Mutating a minibinder against a creatinase N-terminal domain-containing protein

Our target is a creatinase N-terminal domain-containing protein from Fastidiosibacteraceae, possibly just one domain of it. Its site combines hydrophobic side chains, accessible loop backbone and a few charged residues. Every structure and outcome here comes from computation, not from an assay.

Target sequence: MNNQNQLLQLLSLRLKDYDAIVVGEDKKMYIAGIIPLINDANINFMLPIYIAQTTRHIALIKTKLETAGIRVIYILDNRYTIEENEPTGEELIKLWHIENDSVLITSSHCDISQQNPGYPVFDKIMPIIDPCEL

Starting binder, 69 residues: NDEEELFEKYTKIGKNLQKEYRENGKIDLSNEELEKIADRLIELSRKSPDPLIILGYARAIKQFVRRRR

A model of the two together, with the target as the first chain:
């Protein structure tokens, strides 16, 4: 609950500076957990939300949006499991130098690369209301 | 190339709506007008070889209308 409220507050302050939201998350359950919170933060901004389940798909979306001059905030899981040898969210943020435009979502803070990464890190969000599992 | 011109028109409308809402906190178009724009964007997306950005705006408009009710 406090993790969700803090993420909601952060996004509510940050979205004014962006034109689109990209969510990287390989598992449908965690997509279902975070999308309602993103929609709540987005209530005053009307930003399109793009969802990618692989790091290759994140890269494709990033390239297309940035080529079109669209400013993007990234909400990224750290581990991706659908394809083999995918980079972590941390590795993508470093590779693309998007630390100031990123939020990392992780199931375990032990999986991140130890020190303060220079961007916000939050726990994964499960749907609180089990009816969302329909 | 009429569909490409319509694509550019509706994509620009989507960008302008987003900008106007960010700046003013409201959109002067009715929910009916917004739904028509979103539906047209969805139709154009089916003809586009790369529909990503069109669908993004269409979905954003539909979500906005759902919340404004």
């Amino acid at each position: 609950m406090n993790n969700q409220n803090q993420l909601l507050q952060l996004l509510s302050l940050r979205l004014k500076d962006y034109d689109a939201i990209v969510v990287g998350e390989d598992k449908k359950m965690y997509i279902a957990g975070i999308i309602p919170l993103i929609n709540d933060a987005n209530i005053n901004f009307m930003l399109p939300i793009y969802i990618a389940q692989t790091t290759r798909h994140i890269a494709l979306i990033k390239t297309k949006l940035e080529t079109a001059g669209i400013r993007v905030i990234y909400i990224l899981d750290n581990r991706y499991t659908i394809e083999e040898n995918e980079p972590t969210g941390e590795e993508l943020i470093k590779l693309w130098h998007i630390e100031n435009d990123s939020v990392l979502i992780t199931s375990s803070h032990c999986d991140i690369s130890q020190q303060n990464p220079g961007y916000p890190v939050f726990d994964k969000i499960m749907p609180i209301i089990d009816p969302c599992e329909l | 190339n009429d569909e490409e011109e319509l694509f550019e028109k509706y994509t620009k409308i989507g960008k302008n709506l987003q900008k106007e809402y960010r700046e003013n906190g409201k959109i002067d178009l009715s929910n009916e007008e917004l739904e028509k724009i979103a539906d047209r964007l969805i139709e154009l997306s089916r003809k586009s070889p790369d529909p990503l950005i069109i669908l993004g705006y269409a979905r954003a408009i539909k979500q906005f209308v759902r919340r404004r009710r």

The binder begins with helices 1 and 3 against the target. Each trial mutates the current lead, the best design so far, and is judged against it.

Trial 1. Should we expect p.Leu52Ile/p.Phe64Ala to leave binding intact, or change it? Prediction: change it, much for the worse. In the starting binder, Leu52 rests against target Tyr50, Ile61 and Lys64, while Phe64 covers target Met46. The variant cannot be placed reliably. Isoleucine branches closer to the backbone and alanine removes a ring, so either end of helix 3 could suffer. We keep the starting design.

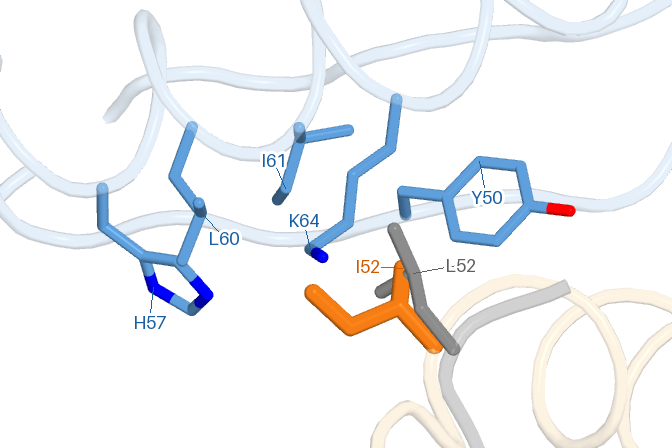
Binder p.Leu52Ile, with the old side chain gray and the new one orange, near target Tyr50, Ile61 and Lys64 in blue. In every panel, a dashed line is a polar contact in that particular model; the description keeps to bonds found in a majority of the models.

Trial 2. Does p.Ala60Leu cost us anything in binding? Prediction: yes, binding weakens. Binder Ala60, in helix 3, sets its methyl group against target Met46 and Pro48. Leucine may be too bulky for that space, although there is no dependable pose to confirm a clash. Alanine stays.

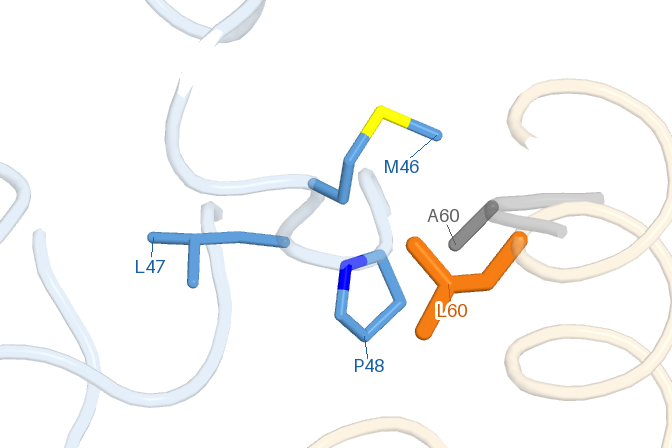
Binder p.Ala60Leu beside target Met46, Leu47 and Pro48.

Trial 3. How is the thermodynamic favourability of binding affected by p.Ala60Gly/p.Gln63Phe? Prediction: it goes down sharply. Glycine removes the binder methyl that meets target Met46 and Pro48, and tends to loosen helices. Phenylalanine puts a large ring where binder Gln63 only grazes target Asn39. With the variant's placement uncertain, either could be responsible, and neither is kept.

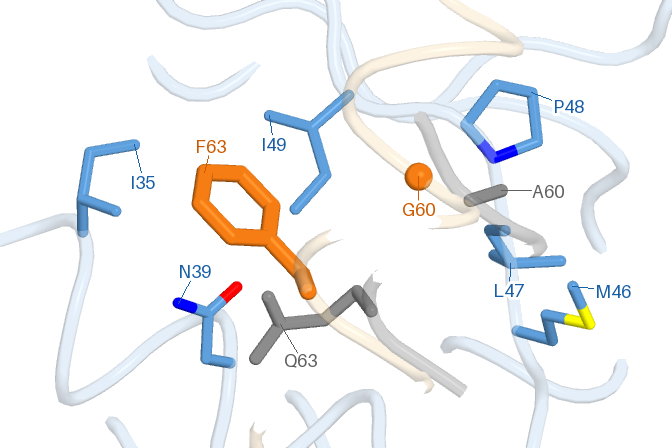
Binder p.Ala60Gly/p.Gln63Phe with target Asn39, Met46, Pro48 and Ile49.

Trial 4. Is p.Gln63Arg/p.Phe64Val deleterious to binding? Prediction: no, it is advantageous. Binder Arg63 lies against target Ile49, plausibly because its long side chain reaches further than glutamine, and the smaller Val64 still meets target Met46. Binder Gln18 and Tyr21 also settle against that methionine, while packing is lost between Gln18 and target Asp19 and between Ala60 and target Pro48. We cannot divide the credit, and both mutations enter the current lead.

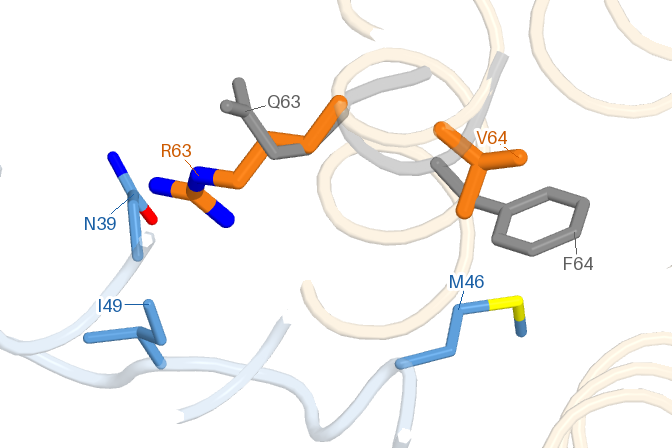
Binder p.Gln63Arg/p.Phe64Val with target Asn39, Met46 and Ile49.

Trial 5. Is p.Gln18Leu/p.Leu52Val/p.Tyr57Trp harmful or helpful to the complex? Prediction: very harmful. Binder Gln18, in helix 1, hydrogen-bonds to the target backbone at Asp19 and Met46, which a leucine side chain cannot do. Valine shortens the reach toward target Tyr50 and Ile61, and tryptophan enlarges the ring over target Pro48. No trustworthy pose emerges to separate these possibilities, and the current lead stands.

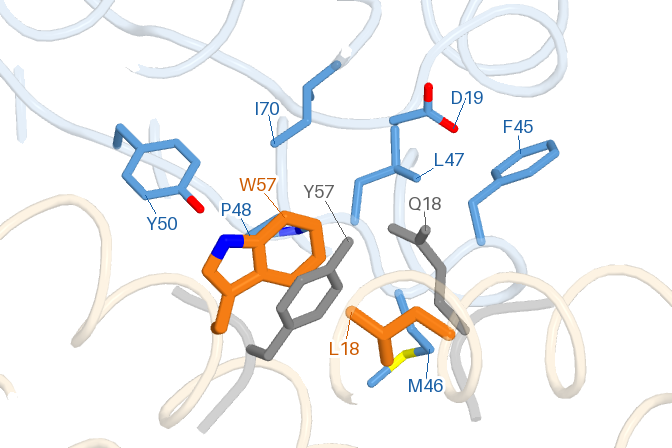
Binder p.Gln18Leu/p.Tyr57Trp near target Asp19, Met46 and Pro48.

Trial 6. Would p.Gln18Lys/p.Gly56Ser make a stronger or a weaker candidate? Prediction: much weaker, it seems. Lysine can donate hydrogen bonds, but lacks the shape and neutrality of the binder's Gln18 amide. Serine adds bulk where binder Gly56 skims target Pro48 and Tyr50. Either might spoil the fit, though the new contacts cannot be established. Both are dropped.

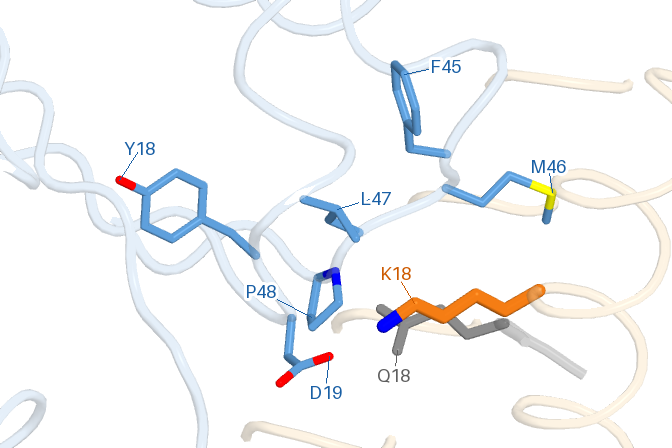
Binder p.Gln18Lys near target Asp19, Phe45 and Met46.

Trial 7. Should we expect p.Gln18Met alone to leave binding intact, or change it? Prediction: change it, greatly for the worse. The binder no longer finds a convincing position on the target. Methionine is close to glutamine in size but has no amide, suggesting that the hydrogen bonds to the target backbone at Asp19 and Met46 matter more than filling the space. We retain Gln18.

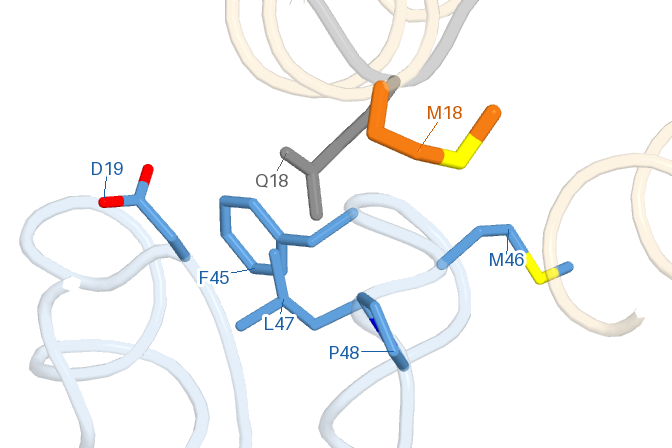
Binder p.Gln18Met beside target Asp19, Met46 and Leu47.

Trial 8. Does p.Tyr21Thr/p.Ala60Met cost us anything in binding? Prediction: yes, it gives up some binding. Binder Thr21 still touches target Asn44 and Met46, but loses tyrosine's hydrogen bond to the Ile43 backbone and its packing against Ile43 and Phe45. Binder Met60 extends beyond target Met46 to Leu47 and Pro48, and binder Ile27 also reaches Met46. Perhaps the added packing cannot replace the tyrosine, or perhaps Met60 crowds the loop. Neither goes forward.

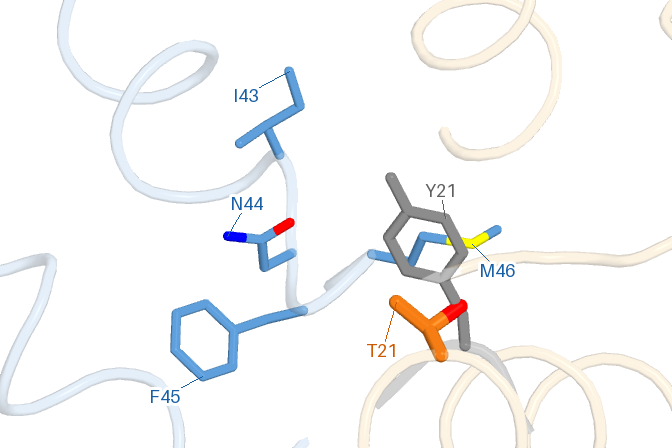
Binder p.Tyr21Thr against target Ile43, Asn44, Phe45 and Met46.

Trial 9. What does p.Leu17Ser/p.Arg22Lys/p.Tyr57Val do to the favourability of binding? Prediction: it falls steeply. Binder Arg22 forms a salt bridge with target Asp19 and a hydrogen bond to the target's Tyr18 backbone; lysine keeps the charge but changes the geometry. The other mutations shrink binder Leu17, which brushes target Met46, and Tyr57, which covers target Pro48. Without a reliable pose the cause remains open, and we keep the current lead.

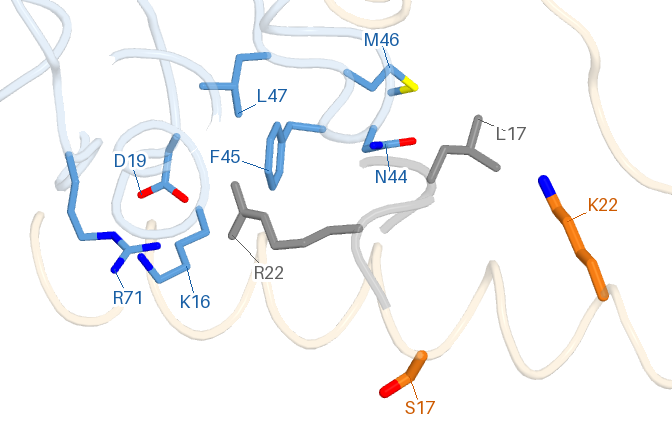
Binder p.Leu17Ser/p.Arg22Lys, laid onto the earlier design's pose, near target Asp19, Met46 and Arg71.

Trial 10. Is p.Asp50Glu deleterious to binding? Prediction: yes, deleterious. Asp50, in a binder loop, both nestles against target Lys64 and forms a salt bridge with it. Glutamate preserves the bridge but loses the packing, so the shorter acid appears to fit better. Aspartate stays.

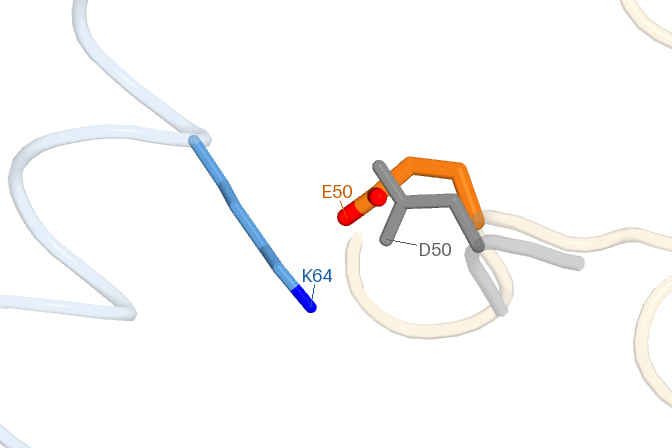
Binder p.Asp50Glu beside target Lys64.

Trial 11. Is p.Lys12Glu/p.Arg66Glu/p.Arg67Tyr harmful or helpful to the complex? Prediction: helpful. Binder Tyr67 lies on target Ile43 as arginine did, and its ring may suit that hydrophobic partner. Binder positions 12 and 66 reverse charge without persistent target contact before or after. Meanwhile, binder Gln18 trades its hydrogen bonds to target Asp19 and Met46 for one to the Phae45 backbone. No mutation is isolated, and all three join the current lead.

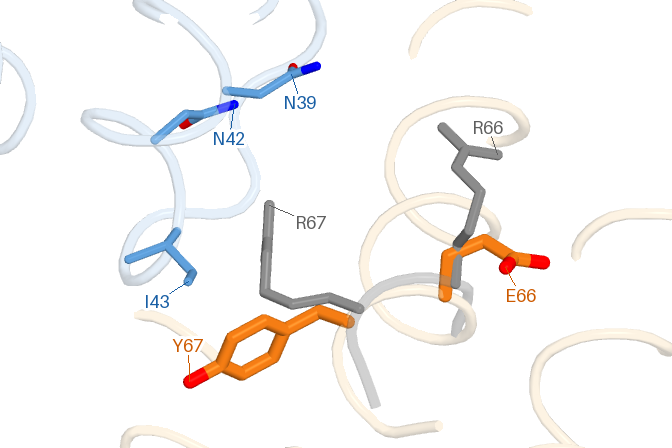
Binder p.Arg66Glu/p.Arg67Tyr near target Asn39, Asn42 and Ile43.

Trial 12. Would p.Gln18Arg/p.Tyr67Arg make a stronger or a weaker candidate? Prediction: far weaker, it seems, with no settled pose. Binder Arg67 sits against target Ile43 in earlier leads, so suspicion falls mainly on position 18. There a long, charged side chain replaces the amide that bonds to the target's Phae45 backbone and touches Met46. The current lead is unchanged.

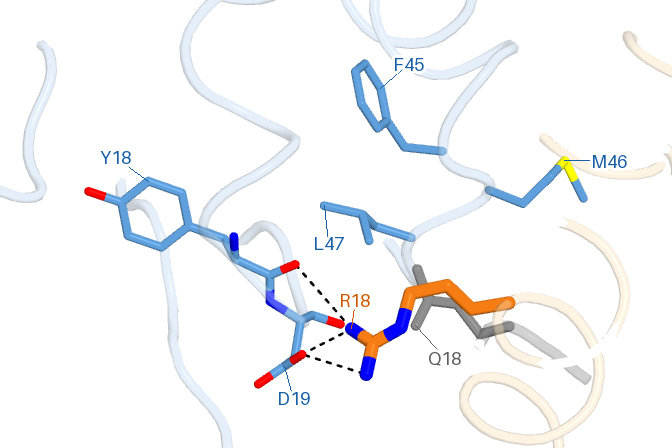
Binder p.Gln18Arg near target Asp19, Phe45 and Met46.

Trial 13. Should we expect p.Ser45Gly to leave binding intact, or change it? Prediction: change it, much for the better. Binder position 45, in helix 2, makes no lasting target contact with either residue. Binder Ile27 gains packing against target Met46, perhaps because glycine lets the helices settle differently, but the contacts do not explain so large a gain. Gly45 enters the current lead.

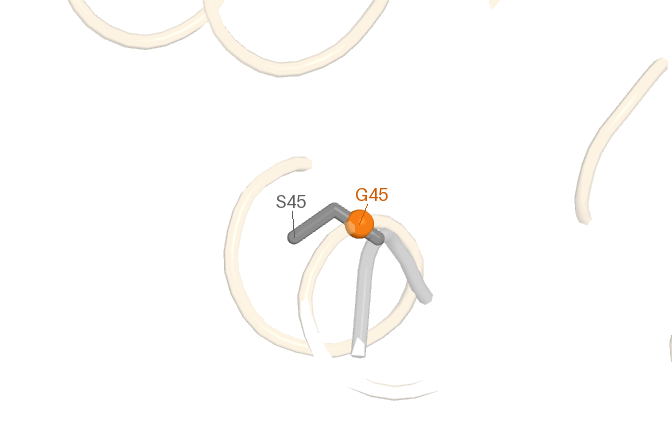
Binder p.Ser45Gly, with no target residue close enough to draw.

Trial 14. Does p.Glu8Arg/p.Lys36Ala cost us anything in binding? Prediction: no appreciable cost; binding holds. These binder positions, in helices 1 and 2, have no steady partner on the target before or after. Binder Ile27 loses its contact with target Met46, which argues against that contact explaining the previous gain. With no improvement, we keep the current lead.

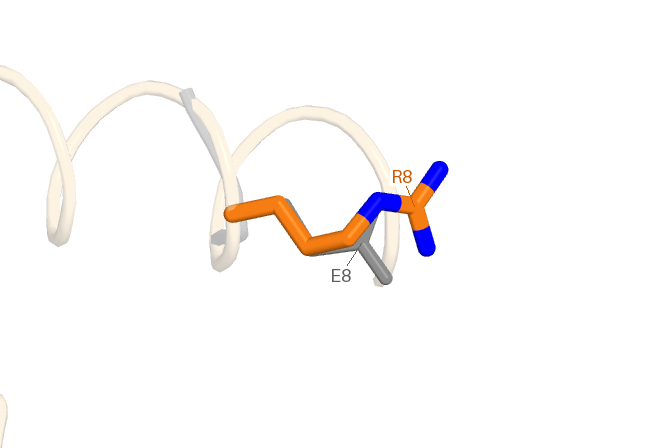
Binder p.Glu8Arg, with no target residue within drawing range.

Trial 15. How is the favourability of binding affected by p.Leu41Met/p.Ile61Leu/p.Tyr67Arg? Prediction: it is essentially unaffected. Binder position 41 stays out of the interface, while Leu61 meets target Met46 more fully than isoleucine did and binder Ile27 loses that contact. Binder Arg67 keeps the packing against target Ile43 and bonds to its backbone, whereas tyrosine bonds to the backbone of target Asn39. These exchanges may balance out, and none is adopted.

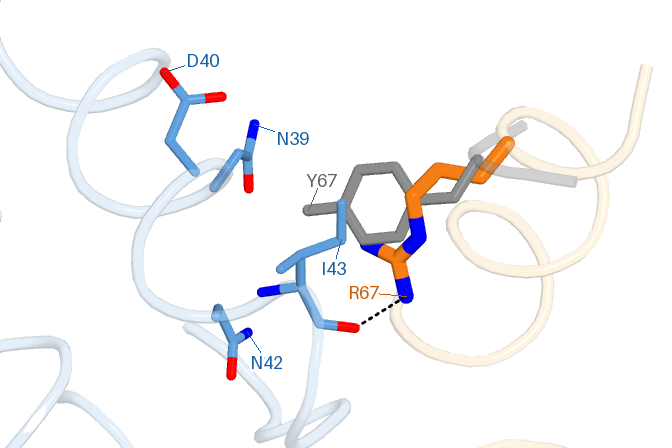
Binder p.Tyr67Arg beside target Asn39, Asn42 and Ile43.

Trial 16. Is p.Leu17Tyr/p.Gln18Met/p.Leu52Arg deleterious to binding? Prediction: yes, severely. Arginine brings charge to where binder Leu52 sits among target Tyr50, Ile61 and Leu65, beside the positive Lys64. Tyrosine adds bulk near target Met46, and methionine cannot supply the hydrogen bond to the target's Phae45 backbone. The pose is unresolved, and trial 7 suggests that p.Gln18Met could suffice by itself. All are discarded.

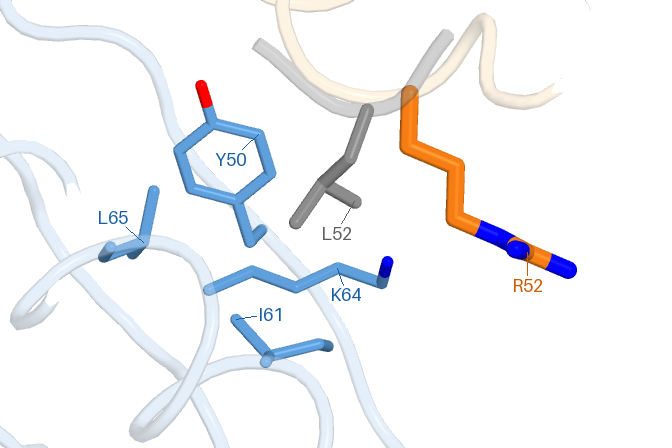
Binder p.Leu52Arg, laid onto the earlier design's pose, among target Tyr50, Ile61, Lys64 and Leu65.

Trial 17. Is p.Leu52Trp/p.Ile53Val harmful or helpful to the complex? Prediction: very harmful. The binder shifts. Trp52 leaves leucine's hydrophobic patch and only brushes target Ile51, Ala52 and Gln53. Binder Val53 exchanges isoleucine's packing against target Leu65 and Ile70 for a hydrogen bond between its own backbone and that of target Ile51. Binder Glu8 gains a salt bridge to target Lys64, but Arg22 loses its bridge to target Asp19. Tryptophan may be too large, though valine could contribute. The current lead stands.

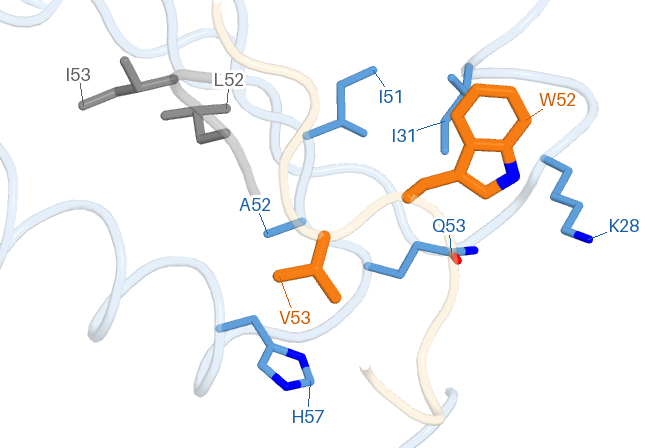
Binder p.Leu52Trp/p.Ile53Val, with the old binder laid onto the new pose, near target Ile51, Ala52 and Gln53.

Trial 18. Would p.Lys26Glu make a stronger or a weaker candidate? Prediction: neither; it seems equivalent. This binder loop position makes no consistent target contact with either charge, which probably explains the indifference. Lysine stays.

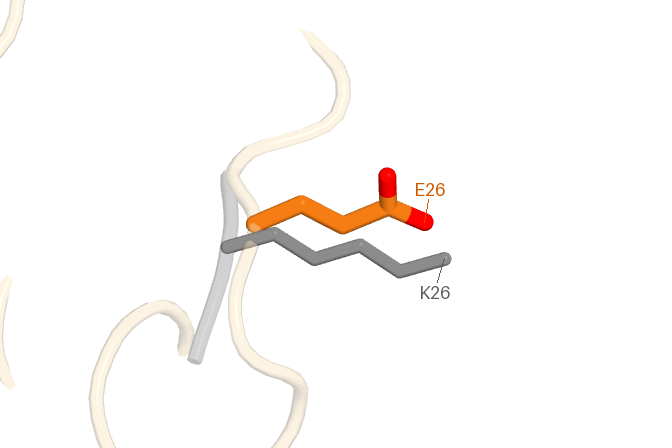
Binder p.Lys26Glu, with no target residue near enough to show.

The best design is therefore the lead from trial 13, carrying p.Lys12Glu/p.Ser45Gly/p.Gln63Arg/p.Phe64Val/p.Arg66Glu/p.Arg67Tyr. It is predicted to be far better than the start, with a confidently modelled interface.

Final binder: NDEEELFEKYTEIGKNLQKEYRENGKIDLSNEELEKIADRLIELGRKSPDPLIILGYARAIKRVVEYRR

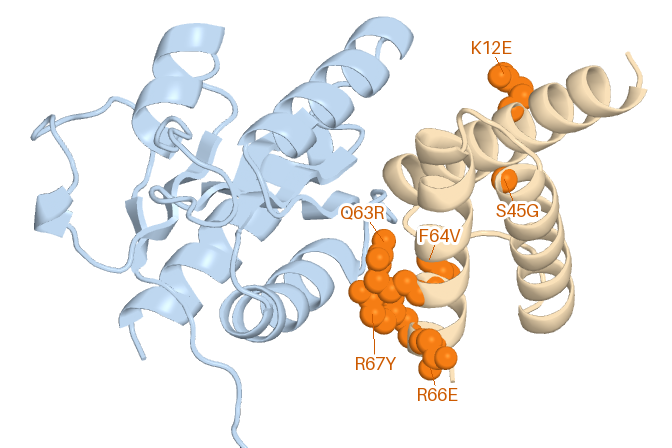
The whole final complex, with the target pale blue, the binder pale orange and the side chains that differ from the start as orange spheres.

So what does this target want? The predictions favour a binder that surrounds target Met46 and hydrogen-bonds to the nearby backbone. On binder helix 1, that means the amide of Gln18, the ring and hydroxyl of Tyr21, and Arg22 opposite target Asp19. Gln18 has the clearest support, since every variant replacing it fares far worse, including a single mutation.

Around binder helix 3, they favour the short acid Asp50 against target Lys64, medium-sized aliphatic Leu52 and Ile53 on the hydrophobic patch, Tyr57 over target Pro48, and a small Ala60 beside target Met46. Binder Arg63 and Val64 are favoured as a pair, against target Ile49 and Met46, while position 67 appears to accept tyrosine or arginine against target Ile43. Away from the interface, binder Gly45 is strongly favoured for reasons that remain unclear.

The predictions argue against removing the binder's amide at 18, lengthening the acid at 50 or adding bulk at 60. They also discourage replacing Tyr21, Leu52 or Tyr57, though that evidence comes only from combined mutations.